# Shaping a nanobody interface on the helices of Cmr5

A helical protein surface poses a mixed chemical problem: aromatic and aliphatic side chains lie beside charged and polar ones, so a binder must cover the former without stranding the latter away from water. Here the surface belongs to Cmr5, a CRISPR type III-B/RAMP module-associated protein from Halanaerobiales, and the binder is a nanobody. Every structure and every effect on binding is computed, not measured.

Target sequence: MENKNVSLQISAYSYKCITEISDKKYKAKYKTIAKKLGQMILKNGLIQTLVFLHSKNKDEHKQLIKHLVKWWEKTSRLDGSLVTKEIDYEDEEMSTANQKALEKVTQLSSKNYKLYTKESLKLSIWLARLADGMIADEE

Starting nanobody: QVQLQESGGGLVQAGGSLRLSCVASGRISSNTVLVWFRQAPGKERKFVAAILLSLPRYAESVKGRFTISRDNAKNTVHLQMNSLKPEDTAVYYCHSLDLDTWPKYWGKGTQVTVSS

Modelled complex:
């Protein structure tokens, strides 16, 4: 019961993320980086991946970080407040909010960091597959 | 194997309405995203609307004018298009994405022409 509800949470969330960006100019670039996200996390870790995305700081990178942060807030498998408590994407510039999230991730305990990494990997699979299925490639 | 068939396209005056339908000839699970895309001549295919379960989502250009709905008993998705504009002229394609097994299917499209 809990496992099926959690799977539906992540699929519904990922669907929202992909439809949100499907009419944006940067949709194809988002698809490209979303499909690489899981490998980047596995190879370099969550912190290094976030640093890379934030250093690039184009619309697709900013949106992908936001999608990760909002998933940490939403999922029942994490205490998302450890990172998201003082972040408000509605009142703040996206780059500023993303910087705060990255700073909070660096302060996570080893146990919580592993949980956030595991959740980010799970989300990366769904974002990659939905982007592949719903967003056309650039010609 | 799923086949998708669109219907309901045609010629309509600006401000008018059309209702598109897409019927699937195979099993579509509840965990399937159903999507409408459109493509005007010489343009790239663009997202219009999608539905997963009871969760509709829309491109900004059609929000408030178009409504997507799903009839699971009939394996059908509908796109109610109101307040049509010449800019809505396109071939409309039905698309399905099964989130459990990830096959993708496309319909052949139905022409919508909105005259001014």
């Amino acid at each position: 019961m809990e496992n099926k509800n959690v799977s539906l949470q992540i699929s519904a969330y990922s669907y929202k993320c992909i439809t949100e960006i499907s009419d944006k100019k940067y949709k194809a670039k988002y698809k490209t980086i979303a499909k690489k996200l899981g490998q980047m996390i596995l190879k370099n870790g969550l912190i290094q991946t976030l640093v890379f995305l934030h250093s690039k700081n184009k619309d697709e990178h900013k949106q992908l970080i936001k999608h990760l942060v909002k998933w940490w807030e939403k999922t029942s498998r994490l205490d998302g407040s450890l990172v998201t408590k003082e972040i408000d994407y509605e009142d703040e510039e996206m780059s500023t909010a993303n910087q705060k999230a990255l700073e909070k991730v660096t302060q996570l305990s080893s146990k919580n960091y592993k949980l956030y990494t595991k959740e980010s990997l799970k989300l990366s699979i769904w974002l990659a597959r939905l982007a592949d299925g719903m967003i056309a490639d650039e010609e | 194997q799923v086949q998708l068939q669109e219907s309901g396209g045609g010629l309509v005056q600006a401000g008018g309405s059309l209702r598109l339908s897409c019927v699937a000839s195979g099993r579509i699970s509840s965990n399937t995203v159903l999507v409408w895309f459109r493509q005007a001549p010489g343009k790239e295919r663009k997202f219009v609307a999608a539905i997963l379960l009871s969760l509709p989502r829309y491109a900004e250009s059609v929000k408030g004018r178009f409504t997507i709905s799903r009839d699971n008993a009939k394996n059908t998705v509908h796109l109610q298009m109101n307040s049509l504009k010449p800019e809505d002229t396109a071939v409309y394609y039905c698309h399905s994405l099964d989130l459990d097994t990830w096959p993708k299917y496309w319909g052949k499209g139905t022409q919508v022409t909105v005259s001014s």

Numbering is sequential along each chain and follows no antibody scheme. In the starting model, the binder's CDR2 loop lies along target Tyr15, Lys16 and Thr19, while CDR3 covers the target helix from Trp126 to Gly133. Each mutant is made from the running best, initially the starting nanobody, and compared with it.

## The surface around target Tyr15

Changing binder Val33 to Thr gives a large predicted loss. This CDR1 valine rests against target Tyr15 and Met134, whereas the mutant cannot be placed reliably on the target. Threonine has nearly the same shape but replaces a methyl with a hydroxyl, which suggests that this spot disfavors a polar group.

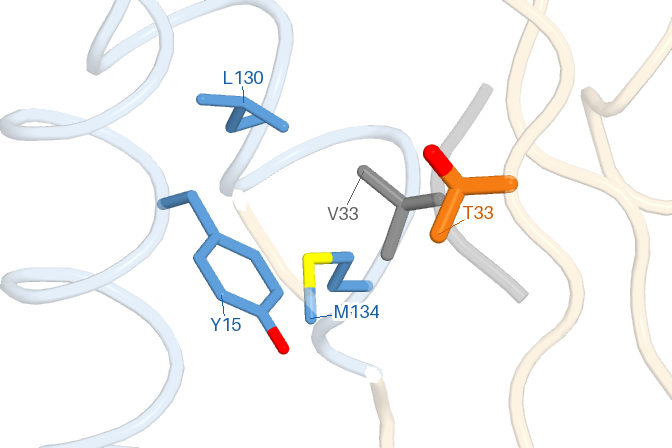
Val33 to Thr, laid onto the earlier pose near target Tyr15, Leu130 and Met134, with the old side chain gray, the new one orange and target residues blue. These views use one predicted model apiece and draw its polar contacts as dashes; the text counts only contacts that most of the models share.

Arg57 to Asn with Leu97 to Asn is predicted to destabilize the complex greatly. In CDR2, Arg57 lies across target Tyr15, Lys16 and Thr19 and hydrogen bonds to Thr19; in CDR3, Leu97 meets target Leu130 and Gly133. No dependable pose emerges. Short, polar asparagine probably replaces neither reach nor hydrocarbon surface, though the two effects cannot be separated.

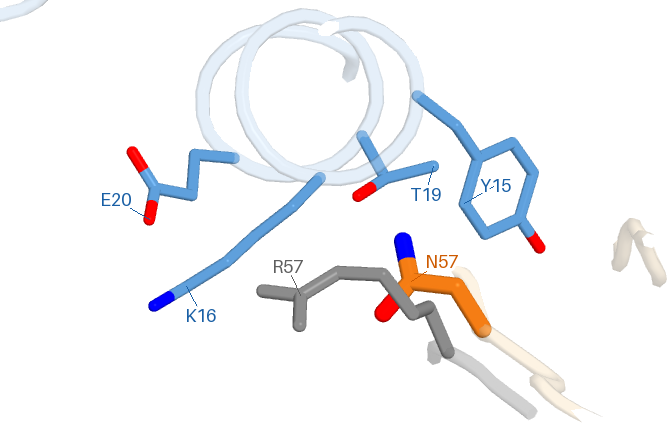
Arg57 to Asn beside target Tyr15, Lys16, Thr19 and Glu20.

Combining Val33 to Tyr, Leu52 to Thr and Leu55 to Met brings a large predicted loss. Both CDR2 leucines hydrogen bond through their backbones to target Tyr15, and Leu52 also packs against it. The mutant's position is uncertain. Tyrosine may crowd the space that valine fills, or threonine may cover the target ring poorly.

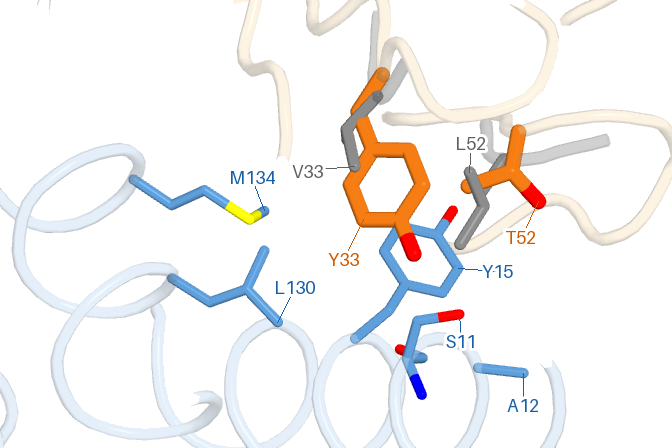
Val33 to Tyr and Leu52 to Thr, laid onto the earlier pose near target Ser11, Ala12, Tyr15, Leu130 and Met134.

For Ala50 to Ser with Arg57 to Glu, the predicted loss is large. Ala50 in CDR2 nestles against target Tyr15 and makes a backbone hydrogen bond to it. The new contacts cannot be assigned with confidence, but a hydroxyl beside the ring and a shorter, oppositely charged residue at binder position 57 are both plausible costs.

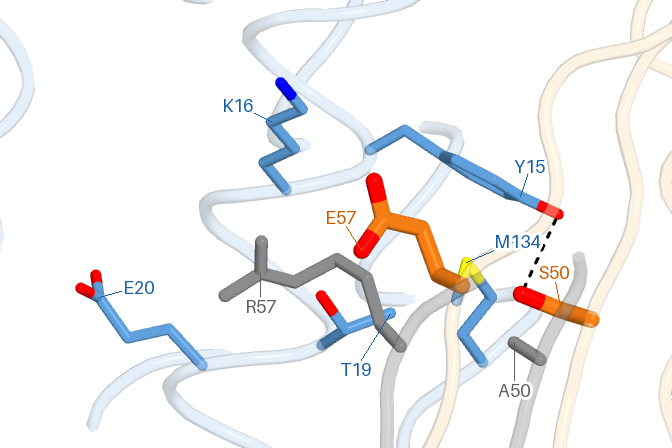
Arg57 to Glu and Ala50 to Ser with target Tyr15, Lys16, Thr19, Glu20 and Met134.

Val33 to Ile with Trp102 to Met is predicted to destabilize the complex. Trp102 in CDR3 spreads its indole over target Trp126, Arg129 and Leu130, a surface that flexible methionine may struggle to cover. Isoleucine keeps binder position 33 nonpolar while enlarging it. With no reliable pose and two simultaneous changes, neither can be singled out.

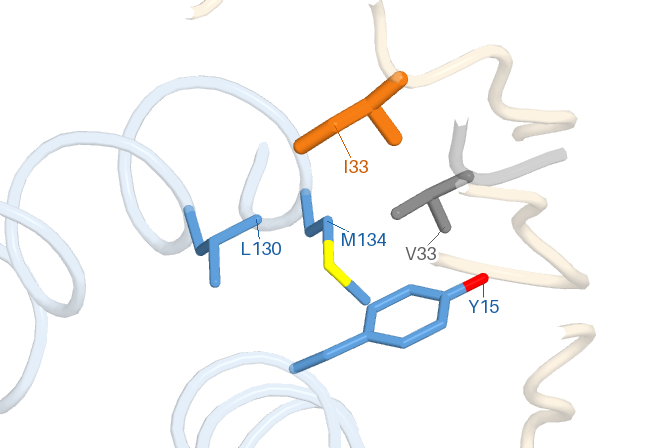
Val33 to Ile beside target Tyr15, Leu130 and Met134.

## The CDR2 turn

Ser54 to Asp yields a predicted gain and is carried forward in the new running best. Neither side chain makes a lasting contact with the target, so the contacts do not explain the result.

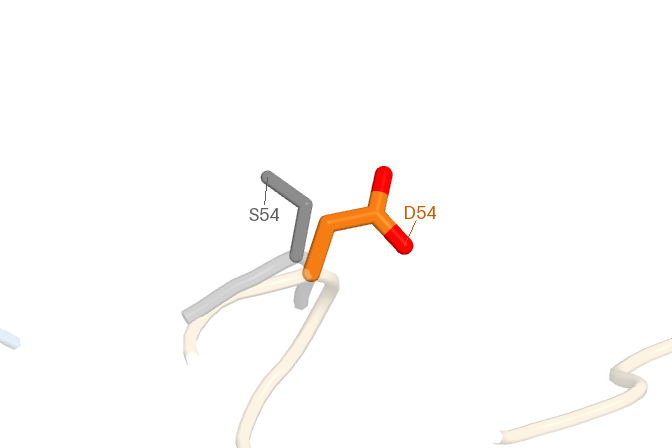
Ser54 to Asp, with no target residue near enough to be drawn.

Changing Pro56 to Ala produces a predicted loss. Both residues only graze target Tyr15. Because proline restricts the backbone, it may help shape CDR2 in this version of the nanobody, although the contacts show no difference.

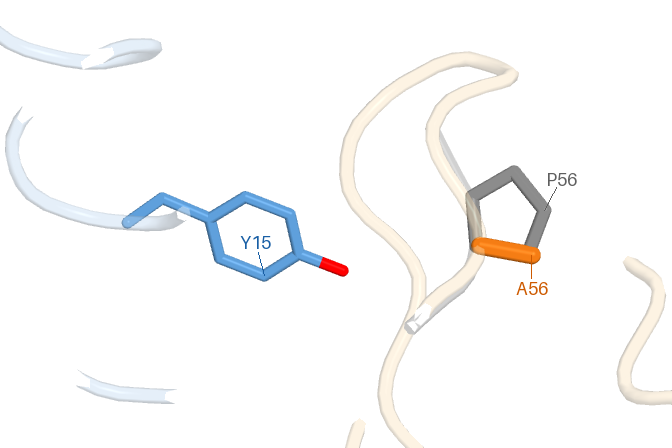
Pro56 to Ala next to target Tyr15.

## CDR2 and CDR3 across the target helices

Pro56 to Tyr with Lys104 to His is predicted to destabilize the complex severely. Lys104 in CDR3 forms a salt bridge with target Asp132 and leans on Gly133. The mutant has no well-defined placement. Histidine, shorter and mostly neutral, would be a poor partner for the aspartate, but the bulky tyrosine in CDR2 could also be responsible.

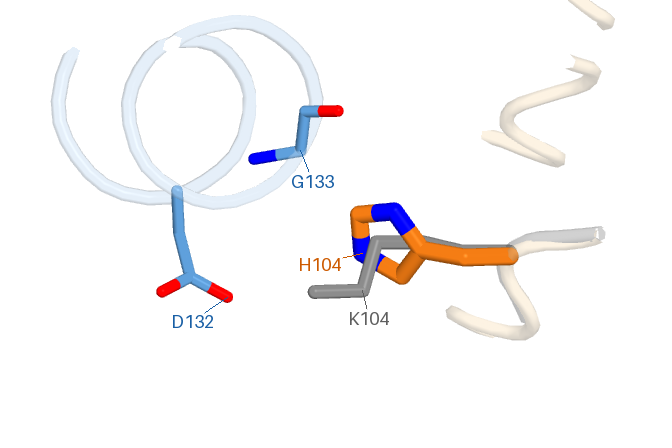
Lys104 to His, laid onto the earlier pose beside target Asp132 and Gly133.

Together, Ala50 to Trp, Pro56 to Met and Leu97 to Ser give a large predicted loss. Ala50 already touches target Tyr15 with just a methyl group, so an indole may not fit. Serine also removes much of the hydrocarbon that Leu97 lays over target Gly133. Both explanations are tentative, since the modelled arrangement is unreliable.

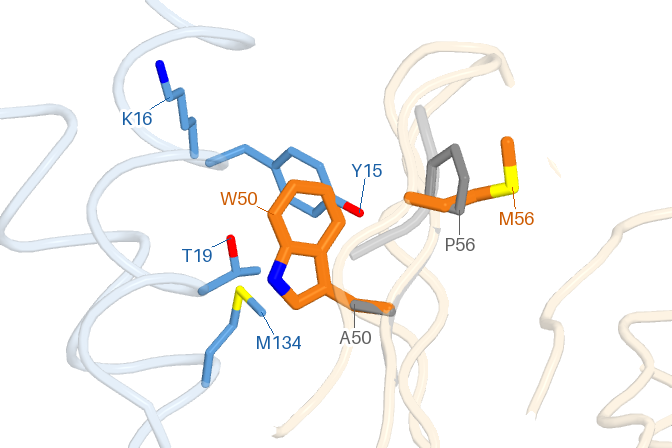
Ala50 to Trp and Pro56 to Met, laid onto the earlier pose near target Tyr15, Lys16, Thr19 and Met134.

The mutant with Arg57 to Gln and Trp102 to Glu shows a large predicted loss and no trustworthy pose. Glutamine can hydrogen bond but has less reach along target Tyr15, Lys16 and Thr19. Glutamate might pair with target Arg129, yet it would probably be a poor substitute for an aromatic ring against Trp126 and Leu130.

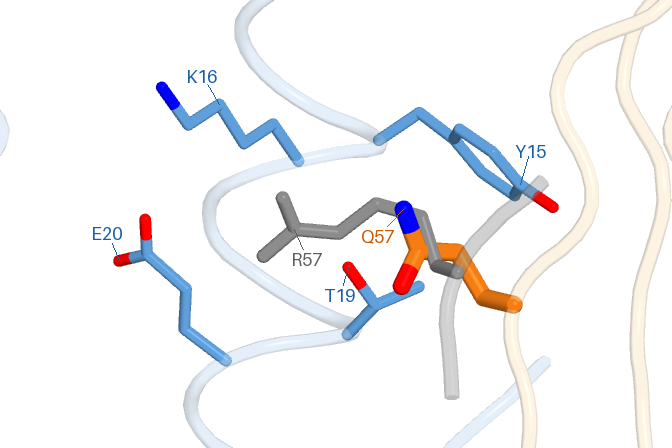
Arg57 to Gln with target Tyr15, Lys16, Thr19 and Glu20.

## The target helix from Leu8 to Thr19

Leu53 to Arg is predicted to destabilize the complex greatly. This CDR2 leucine only brushes target Leu8, and the arginine's contacts cannot be established. Losing so light a contact does not readily explain so large an effect.

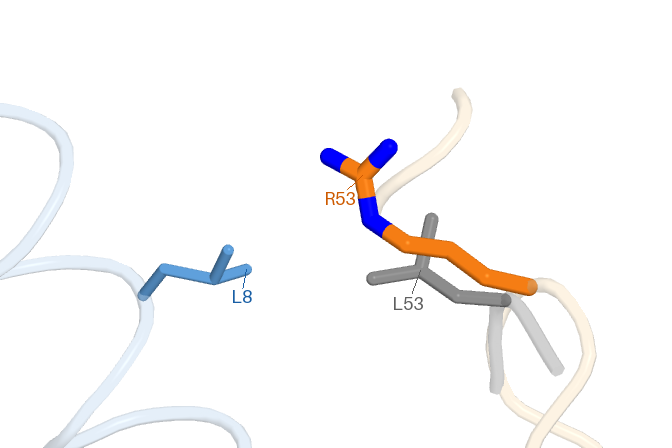
Leu53 to Arg, laid onto the earlier pose near target Leu8.

Changing Arg57 to Tyr alone causes a large predicted loss. The packing along target Tyr15, Lys16 and Thr19 and the hydrogen bond to Thr19 give way to an uncertain pose. Size and a polar tip are apparently not enough: a rigid ring probably cannot follow the helix as arginine's flexible chain does.

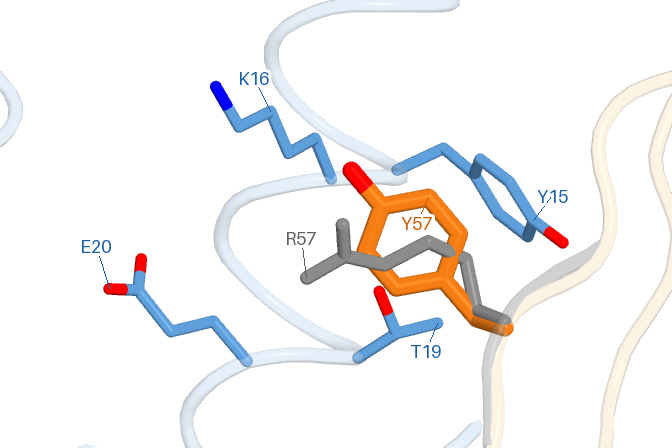
Arg57 to Tyr, laid onto the earlier pose with target Tyr15, Lys16, Thr19 and Glu20.

Arg57 to Leu with Leu97 to Phe is predicted to destabilize the complex markedly, leaving its geometry unresolved. A leucine side chain cannot hydrogen bond to target Thr19, and phenylalanine may be too bulky for the close approach to target Gly133. Either change could account for the loss.

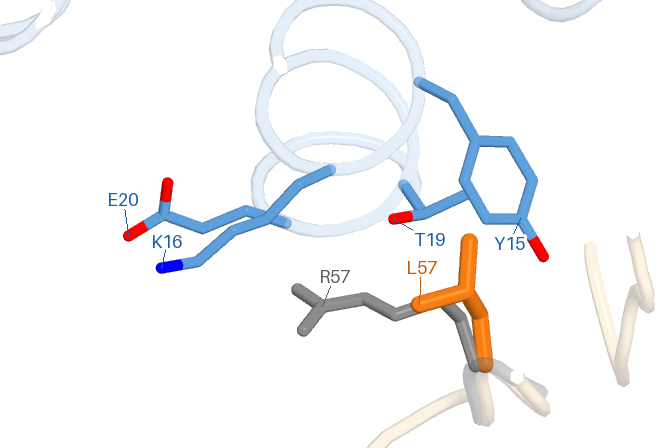
Arg57 to Leu, laid onto the earlier pose beside target Tyr15, Lys16, Thr19 and Glu20.

Val33 to Ile with Leu53 to Arg gives a large predicted gain, and both changes join Asp54 in the running best. Ile33 retains valine's contacts with target Tyr15 and Met134 while offering more nonpolar surface. Arg53 hydrogen bonds to target Ser11, where leucine merely skimmed Leu8.

Leu53 to Arg alone gives a large predicted loss in the same background, so Ile33 makes the difference when Arg53 is present. Perhaps fuller packing seats the binder so that arginine can reach its partner. Ile33 is never tested alone, however, so its value without Arg53 is unknown.

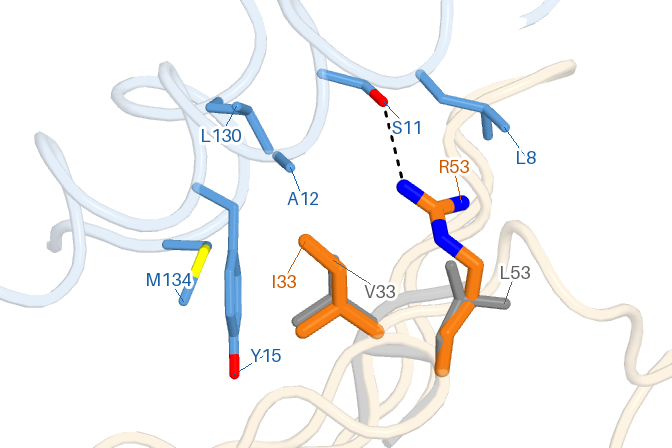
Val33 to Ile and Leu53 to Arg among target Leu8, Ser11, Ala12, Tyr15, Leu130 and Met134.

## The CDR2 rim and the CDR3 loop

Leu55 to Glu, Asp98 to Ser and Pro103 to Ala are together predicted to stabilize the complex, and all three enter the running best. Glu55 keeps the backbone hydrogen bond to target Tyr15 and now also packs against that residue. CDR3 positions 98 and 103 have no persistent target contact before or after. Meanwhile, binder Arg57 loses a hydrogen bond that it had made to the backbone of target Lys16. The added packing may help, but no single change can be credited.

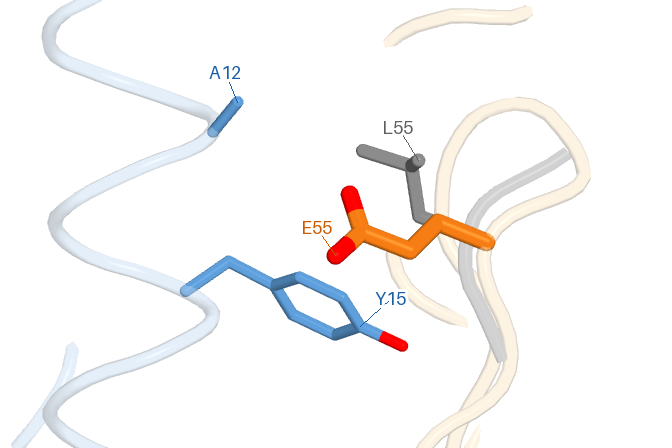
Leu55 to Glu beside target Ala12 and Tyr15.

Glu55 to Leu with Pro56 to Ala leaves predicted stability about the same, so the running best stands. Leu55 makes the same kinds of contact with target Tyr15 as glutamate, and position 56 stays at the fringe. Binder Arg57 regains its bond to the backbone of target Lys16, while binder Leu99 loses contact with target Leu130. A negative charge at position 55 thus seems dispensable, and the earlier cost of Pro56 to Ala either depends on context or is offset here.

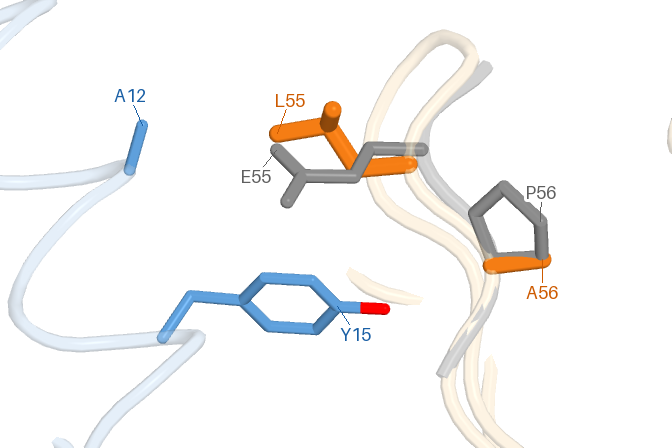
Glu55 to Leu and Pro56 to Ala near target Ala12 and Tyr15.

Pairing Arg57 to Tyr with Trp102 to Met brings a large predicted loss, with no credible placement on the target. These changes replace both the arginine lying along target Tyr15, Lys16 and Thr19 and the indole covering target Trp126, Arg129 and Leu130. The accumulated gains apparently cannot compensate for disturbing both patches.

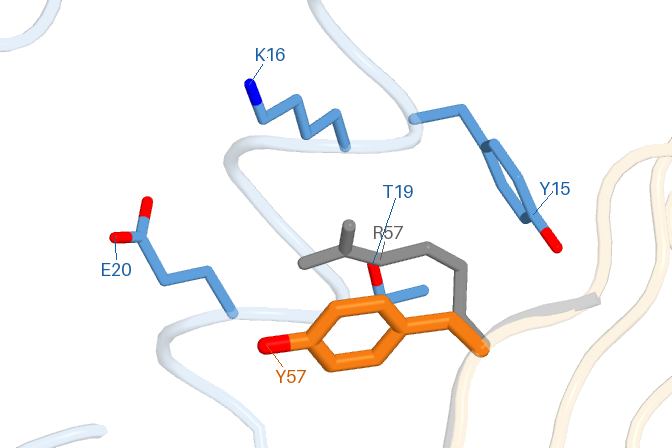
Arg57 to Tyr, laid onto the earlier pose near target Tyr15, Lys16, Thr19 and Glu20.

Pro56 to Leu is predicted to be roughly neutral and is not carried forward. Leucine, like proline, makes only glancing contact with target Tyr15. In this background the loop appears not to need proline's rigidity.

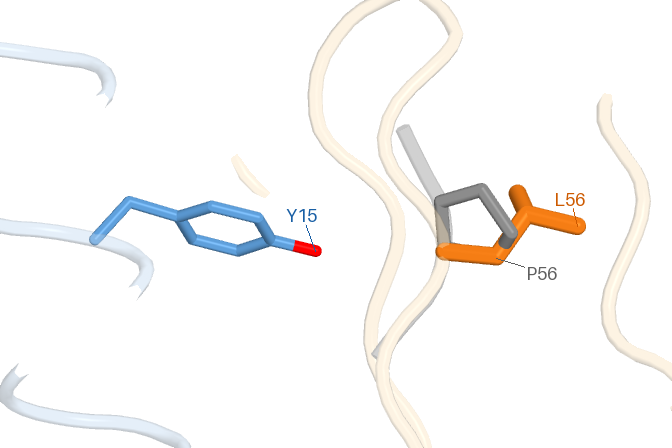
Pro56 to Leu next to target Tyr15.

## The whole interface

The best design overall carries Val33 to Ile, Leu53 to Arg, Ser54 to Asp, Leu55 to Glu, Asp98 to Ser and Pro103 to Ala. It shows a large predicted gain over the start, and its interface is modelled with confidence.

Final nanobody: QVQLQESGGGLVQAGGSLRLSCVASGRISSNTILVWFRQAPGKERKFVAAILRDEPRYAESVKGRFTISRDNAKNTVHLQMNSLKPEDTAVYYCHSLSLDTWAKYWGKGTQVTVSS

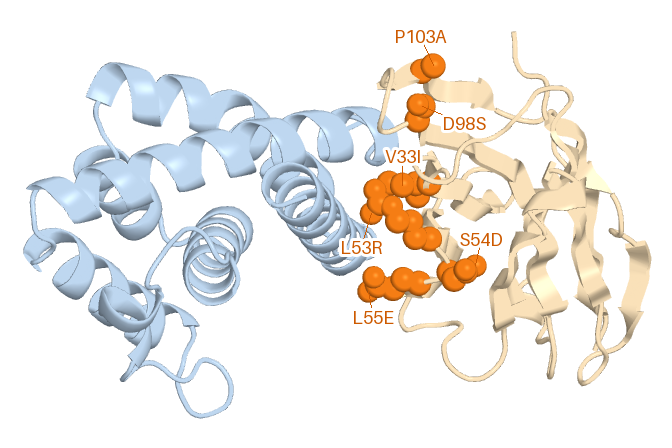
The final complex, with the target pale blue, the binder pale orange and side chains that differ from the start as orange spheres.

The predictions favor a binder that encloses target Tyr15. Binder position 33 suits a branched, nonpolar side chain, best of all isoleucine, which ends up against target Tyr15, Leu130 and Met134. Arg53, reaching target Leu8 and Ser11, is favored only alongside that isoleucine. Binder positions 50, 51, 52 and 55 supply backbone hydrogen bonds to Tyr15, with small Ala50 and nonpolar Leu52 packed against it. Position 57 favors arginine, since every mutant replacing it shows a large predicted loss.

On the neighboring helix, the favored designs keep binder Leu97, Leu99 and Trp102 as a hydrophobic cover for target Trp126, Leu130, Gly133 and Met134, while binder His95 hydrogen bonds to the backbone of Gly133. The evidence for Leu97 and Trp102 comes only from combined changes. His95 and Leu99 are untested, as are the framework contacts of Glu44, Phe47 and Glu60.

The predictions argue against a polar residue at binder position 33 and substitutions at 57, and less directly against bulk at 50 or removal of hydrophobic surface at 97 and 102. Positions 55 and 56 appear to allow more freedom in the final background.